Researcher: The target is a DUF2478 domain-containing protein from the Rhizobium/Agrobacterium group.

Target sequence: MRLGYINLTDGDELDKCLSQLVKLVEEAGMKPSGAIHAPYKGPNRSKCDMDLQILPDGPVFRISQNLGELATGCRLDSAALEAATTEAAARSDGASVLIVNKFGKHESEGRGFVSMIIDAMERAIPVVIGVNKLNLEAFLSFADGCAEILPADPNYIVNWVTAEAVH

Starting minibinder: MSKEEVRAILRENRAIAEAQLEAFENAEKKNQKIISTLQKMVAFLSEREGQLDTPEARKEALFILKLYNHELAAQIEAAQ

Co-folded model of the target and the binder:
């Protein structure tokens, strides 16, 4: 059972770490699954844009809602997140690692990427998940003592992913 | 009744019927998600009942069951 998490307060550093991890996983000849935060920043972007790059080589999904120029907040688009996780699952056949960019509210409520995490656990596929400070308590409750903290070091994590699991 | 009055009645009823159709289509999609999750849970439980010889296997089975219940609870709530 291989559930690893990266606990970083800085979301940009987490995104960079996971993007590099995907690169190293692919260079090692492994197939990733899941999603990372997309690196592309196009014109006419809202401050609240949250884009998921589906792995491997999948489409990008906008999962944030733009509440208008005068709105004071941003919200996740639940339908878009569901579409993103459906696409990620469709591409997951033969994957050697599941990468989930962030454990968030949807996952804490039993939605989002939880279905893919279950499938990975049943198939003994390592899971690497990003966890920020705001969601750490909810993640630890979700993981119920079954998660292992990983350093924000892509080379360490690739080796952890390829290491023989301890039963 | 005038042409315009009949047209207004038909347009109103079409809007109502379209809304009801969408609601029932959405309910069916939600039920299919629950059925799919339950099918997976049944297969998982059936398989793991014969694989409980080590403490690690028992801990893993209970954790995966917790995750299934977590997902199922969310799906049931969304279907209400």
């Amino acid at each position: 059972m291989r559930l690893g998490y990266i606990n970083l307060t800085d979301g940009d550093e987490l995104d960079k770490c996971l993007s590099q991890l995907v690169k190293l996983v692919e260079e090692a000849g492994m197939k990733p699954s899941g999603a990372i935060h997309a690196p592309y920043k196009g014109p006419n972007r809202s401050k609240c844009d949250m884009d998921l790059q589906i792995l491997p080589d999948g489409p990008v999904f906008r999962i944030s809602q733009n509440l208008g120029e005068l709105a004071t907040g941003c919200r996740l688009d639940s339908a878009a997140l569901e579409a993103a996780t459906t696409e990620a699952a469709a591409r997951s056949d033969g994957a050697s690692v599941l990468i989930v960019n962030k454990f968030g509210k949807h996952e804490s409520e039993g939605r989002g990427f939880v279905s893919m995490i279950i499938d990975a656990m049943e198939r003994a596929i390592p899971v690497v998940i990003g966890v920020n400070k705001l969601n750490l308590e909810a993640f630890l409750s979700f993981a119920d003592g079954c998660a292992e903290i990983l350093p924000a070091d892509p080379n360490y994590i690739v080796n952890w992913v390829t290491a023989e699991a301890v039963h | 009744m005038s042409k315009e009055e009949v047209r207004a009645i038909l347009r109103e009823n079409r809007a109502i019927a379209e809304a009801q159709l969408e609601a029932f289509e959405n309910a069916e999609k939600k039920n299919q998600k629950i059925i799919s999750t339950l099918q997976k849970m049944v297969a998982f439980l059936s398989e793991r009942e014969g694989q409980l010889d080590t403490p690690e296997a028992r801990k893993e089975a209970l954790f995966i069951l917790k995750l299934y219940n977590h997902e199922l609870a969310a799906q049931i709530e969304a279907a209400q």

Modeller: All structures and binding effects here come from computation, not measurement.

Researcher: What happens with K40->G and F44->V in the binder's helix 2, plus E71->Q in helix 3?

Modeller: The calculation disfavors this step, so the starting design remains our template. In it, F44 rests against target E122, E71 hydrogen-bonds to target S115, and K40 grazes target D119. The variant has no reliable pose, and no single mutation can be blamed.

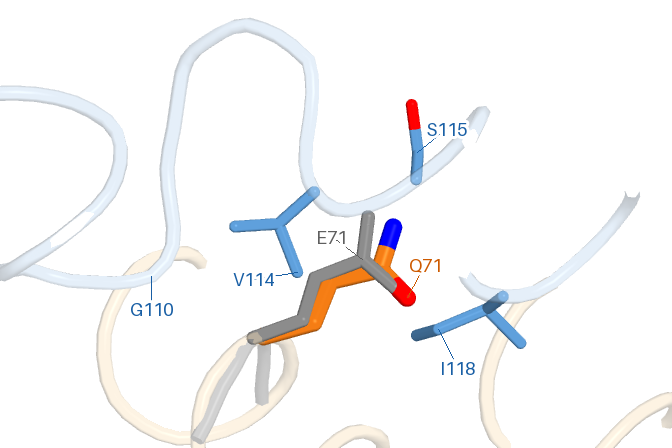
E71->Q near target S115 and I118, with the old side chain gray, the new one orange and target residues blue. Dashes in these pictures mark polar contacts in a single prediction; a bond that most other predictions lack is treated as absent in the text.

Researcher: And H70->T, in helix 3?

Modeller: It makes no real difference, and the template stays. Histidine hydrogen-bonds to the target backbone at E107, S108 and G110 and touches E109, G110 and F142. Threonine only touches G110, while binder K66 gains a bond to target F142's backbone. Histidine's bonds therefore seem dispensable.

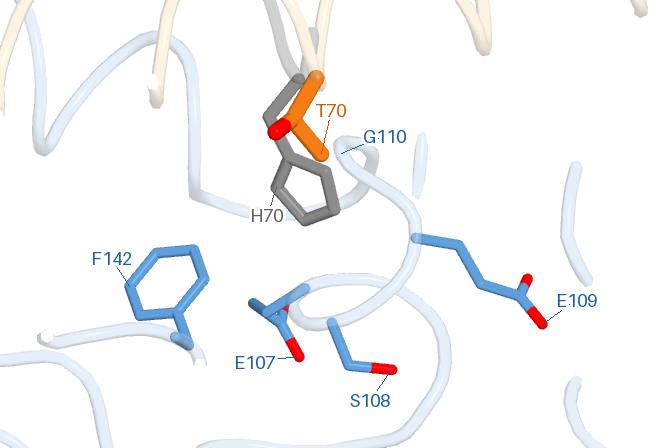
H70->T beside target E107 through G110 and F142.

Researcher: How about F44->E with E56->K and K66->G, both in helix 3?

Modeller: That is strongly disfavored, with no dependable pose. Template E56 has no lasting target contact, but K66 bonds to target S141's backbone and forms a salt bridge with target D144. Glycine can do neither and may loosen the helix, while glutamate at 44 could repel target E122.

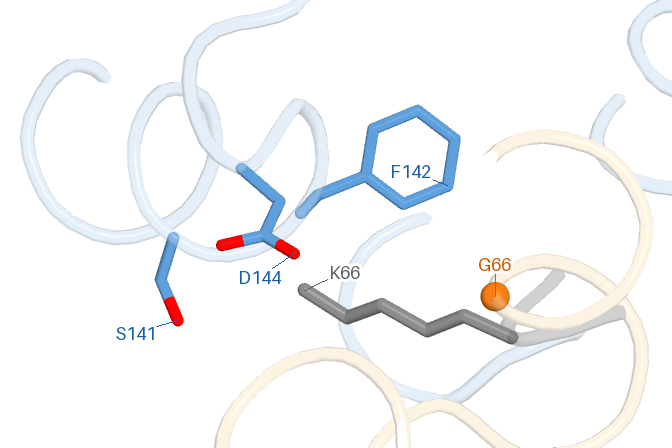
K66->G overlaid on the template's pose, near target S141, F142 and D144.

Researcher: What does E71->T do alone?

Modeller: It comes out about even and is not kept. Like glutamate, threonine bonds to target S115 and touches I118, and it adds a bond to target G110's backbone. Binder K40 gains a salt bridge with target D119, while H70 loses target E107 and F142. These changes may cancel.

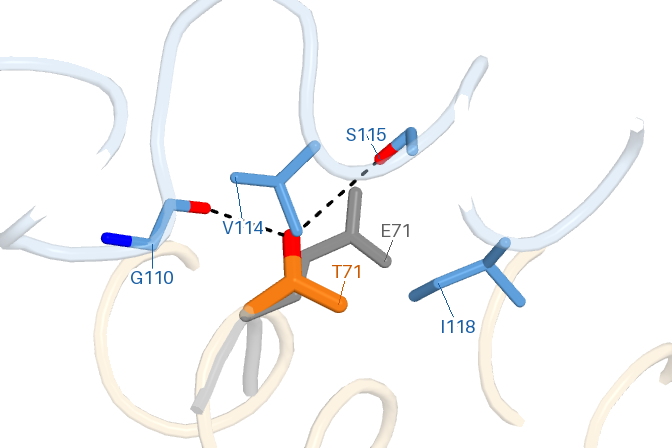
E71->T among target G110, S115 and I118.

Researcher: Suppose F44->D comes with K59->E, in helix 3?

Modeller: The pair is heavily disfavored and cannot be placed reliably. F44 originally meets target E122, and K59 brushes target G145 and C146. Acids here might be repelled by the target's E122 and D144, and the aromatic ring is gone too.

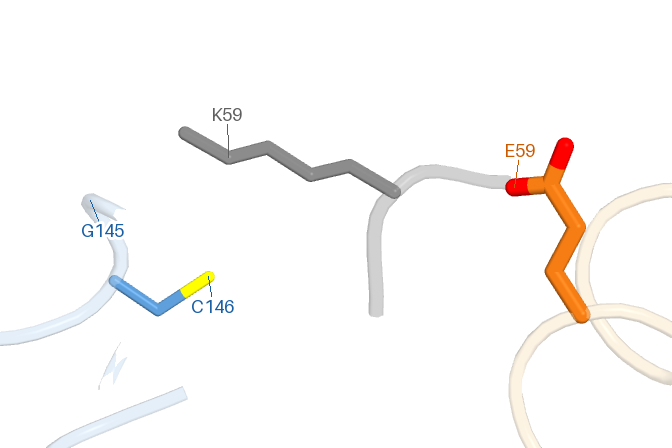
K59->E superimposed on the template's pose, beside target G145 and C146.

Researcher: What about E56->H, K66->L and E71->D?

Modeller: The calculation disfavors them by a wide margin and finds no trustworthy pose. E56 has no steady contact to lose, but leucine cannot reproduce K66's polar links to target S141 and D144. The shorter aspartate may also struggle to reach target S115.

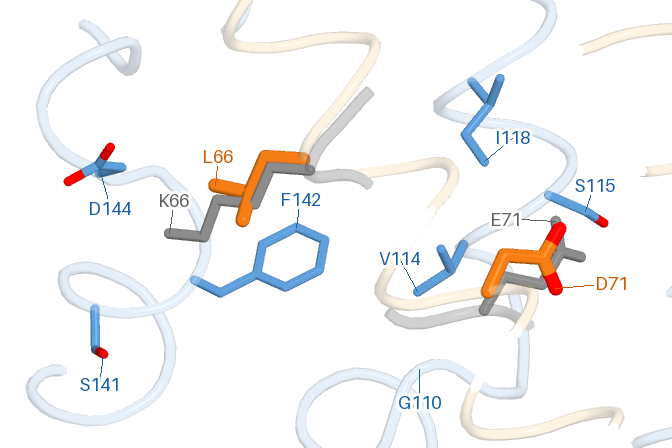
E71->D and K66->L with target S115, I118, S141 and D144.

Researcher: And K33->A in helix 2, with F63->D and K66->H in helix 3?

Modeller: Strongly disfavored, without a credible pose. Alanine cannot keep K33's salt bridge to target E82, and K66's links are at risk. F63 sits in a largely hydrophobic target patch including M1, L3, M121, A143 and C146. Burying a charge there is probably costly, though this step doesn't isolate it.

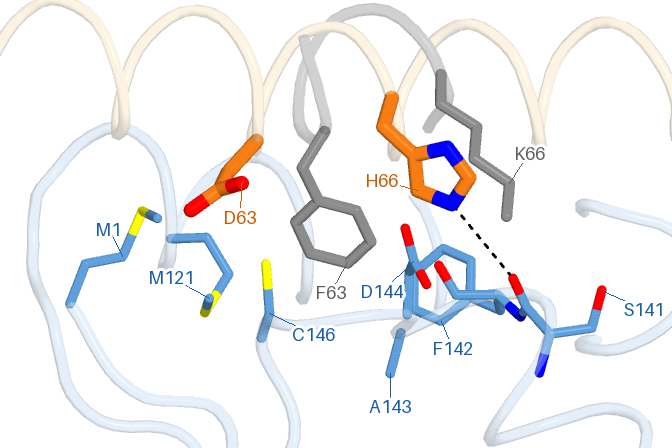
F63->D and K66->H near target M121, S141, D144 and C146.

Researcher: What comes of E60->T, F63->L and H70->L, all along helix 3?

Modeller: This combination is favored and becomes the template. T60 still touches target M1, and L63 keeps part of phenylalanine's patch: target M121, A143 and C146. L70 gives up histidine's hydrogen bonds but still lies against target E109, G110 and F142, perhaps covering them without the cost of burying polar atoms.

Elsewhere, binder R48 gains a bond to target E122's backbone and L67 reaches target M121, while K66 loses its salt bridge. The credit belongs to the mutations as a group.

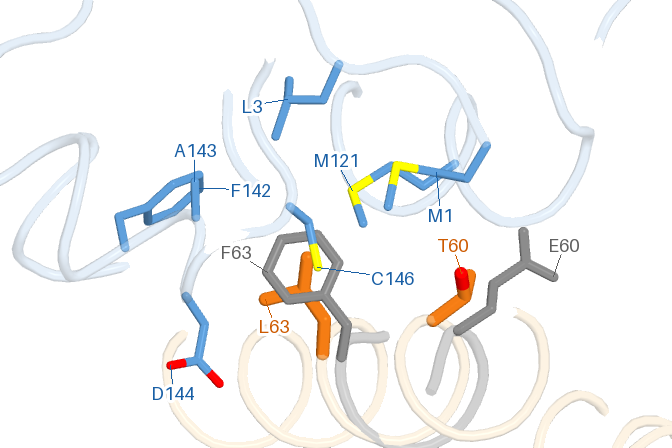
F63->L and E60->T beside target M1, M121, A143 and C146.

Researcher: From that template, how does K59->H fare?

Modeller: The calculation is indifferent, so lysine stays. The backbone hydrogen bond moves from target G145 to D144, contact with target C146 persists, and binder K66 adds a bond to target F142's backbone. Either side chain seems to suit this target loop.

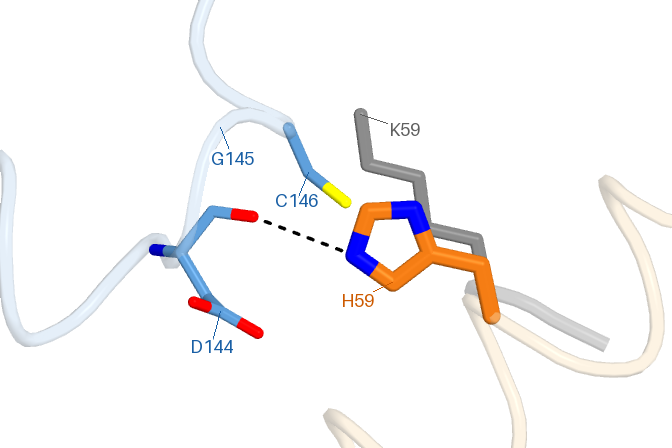
K59->H next to target D144, G145 and C146.

Researcher: And K66->S by itself?

Modeller: It is disfavored. Lysine's bond to target S141's backbone disappears, and serine only skims target F142. Binder L63 picks up F142, but L70 loses it, and K59 lets go of target G145 and C146. Lysine's reach may help seat this whole stretch of helix.

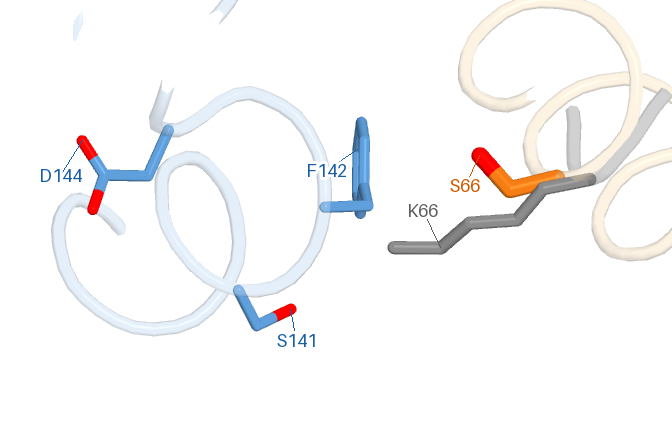
K66->S facing target S141, F142 and D144.

Researcher: What if K40->H, K59->N and L70->S come together?

Modeller: They are sharply disfavored. K40's salt bridge to target D119 goes, as does K59's hold on target G145 and C146, and neither replacement finds a steady partner. S70 bonds to target G110's backbone but loses leucine's packing. That bond apparently cannot repay the combined losses.

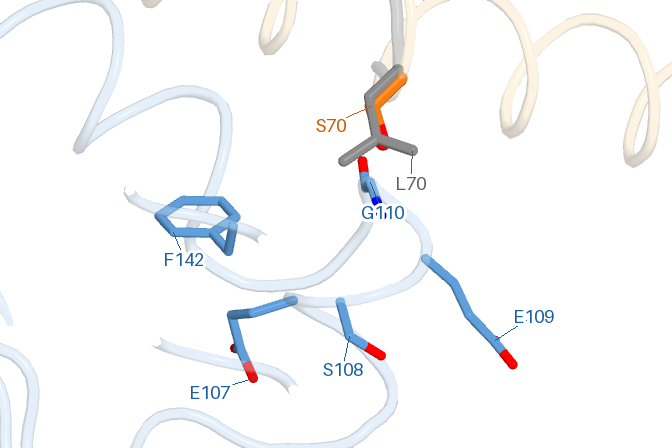
L70->S near target E109, G110 and F142.

Researcher: How do I64->Y and E71->N do, in helix 3?

Modeller: They finish roughly level with the template, which stays. I64 touches target M121 and E122, whereas tyrosine touches M1 and M121 and bonds to the latter's backbone. N71 keeps target I118 but trades the S115 bond for one to G110's backbone. Binder K33 and R48 lose their links to target E82 and E122, possibly offsetting any gain.

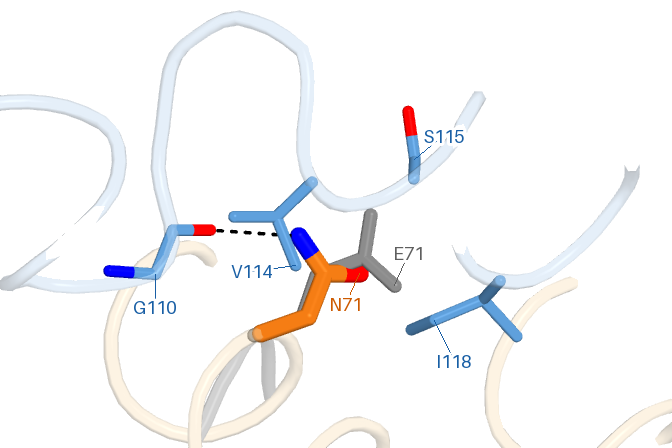
E71->N with target G110, S115 and I118.

Researcher: And K59->I with L70->N?

Modeller: The calculation strongly disfavors that step and gives no reliable pose. Isoleucine's side chain cannot replace K59's bond to target G145, and asparagine is polar where leucine meets target F142. Either could matter.

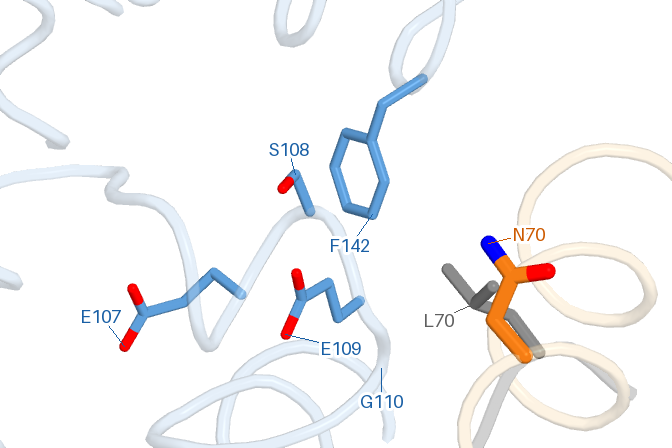
L70->N alongside target E109, G110 and F142.

Researcher: What about L70->N with L63->M and K66->R instead?

Modeller: Again heavily disfavored, despite plausible contacts. M63 adds target L3 and F142 to leucine's patch, and R66 shifts the backbone bond from target S141 to F142. N70 bonds to target S108's backbone and keeps G110 and F142, but not E109. Meanwhile, binder K59 loses the target loop and L67 loses target M121. These contacts don't clearly explain so large a drop, though the recurring small polar residue at 70 is a suspect.

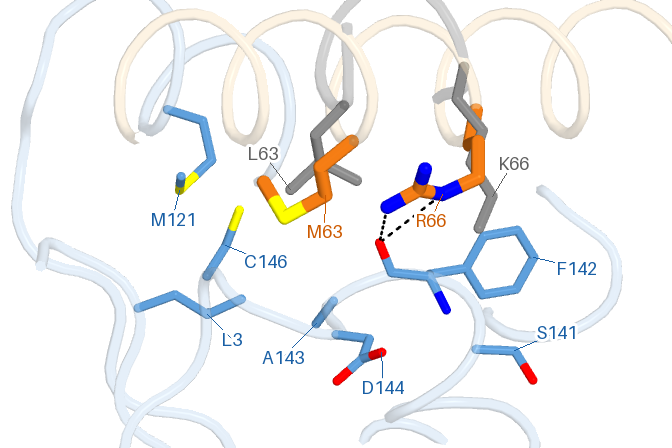
L63->M and K66->R near target L3, M121, S141 and F142.

Researcher: What follows from E18->K, in helix 1, and E56->D?

Modeller: The pair is favored and carried forward as the template. Unlike glutamate, D56 hydrogen-bonds to target M1's backbone, although binder L67 slips off target M121. Position 18 has no steady target contact either way. The new bond may anchor this end of helix 3, but an indirect contribution from K18 remains possible.

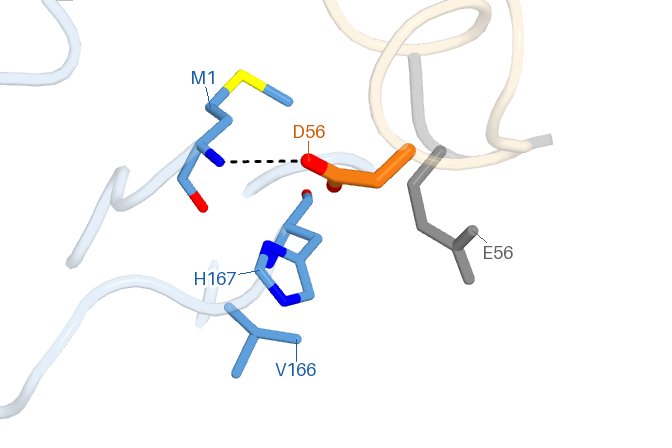
E56->D with target M1, V166 and H167.

Researcher: And K29->N, in a binder loop?

Modeller: The calculation favors it strongly, making it the template. Neither residue holds a contact with the target. Binder L67 regains target M121, but that hardly explains the size of the gain. Asparagine can adopt backbone angles that suit turns, so it might help position the helices, though that is conjecture.

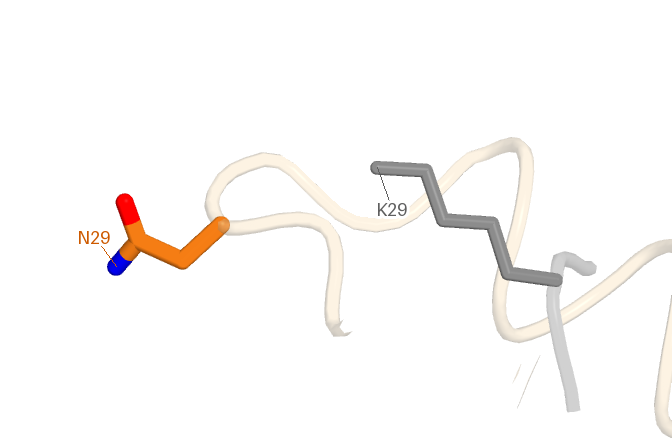
K29->N with the old binder laid onto the new pose and no target residue close enough to draw.

Researcher: Which design is best overall?

Modeller: That one, carrying E18->K, K29->N, E56->D, E60->T, F63->L and H70->L. It is strongly favored over the start, with a confidently predicted interface.

Final sequence: MSKEEVRAILRENRAIAKAQLEAFENAENKNQKIISTLQKMVAFLSEREGQLDTPDARKTALLILKLYNLELAAQIEAAQ

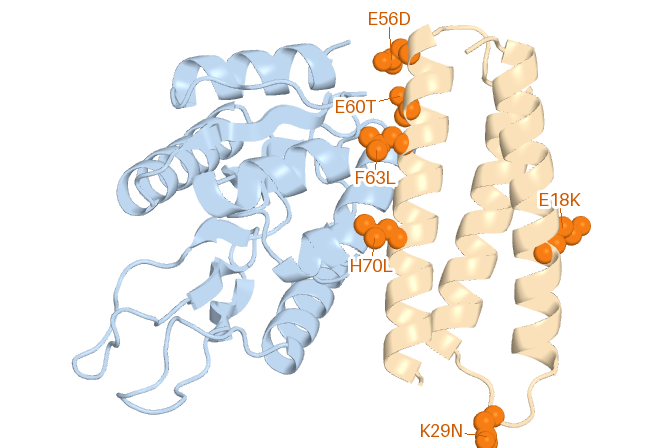
The final complex, with the target pale blue, the binder pale orange and side chains that differ from the start as orange spheres.

Researcher: So what does this target want from a binder?

Modeller: The predictions favor a hydrophobic face on helix 3, with L63, I64, L67, Y68 and L70 covering the target surface around I118, M121, F142 and C146. Polar residues border it. Lysine at 66 reaches target S141 and D144, D56 bonds to target M1, and either glutamate or threonine at 71 bonds to target S115. Position 59 accepts lysine or histidine. From helix 2, K33 pairs with target E82 while F44 and R48 meet target E122. Away from the interface, asparagine is preferred to lysine at 29.

The predictions argue against shortening K66 to serine. Less certainly, since these mutations appear only in combinations, they also discourage acids at 44, 59 or 63 and serine or asparagine at 70.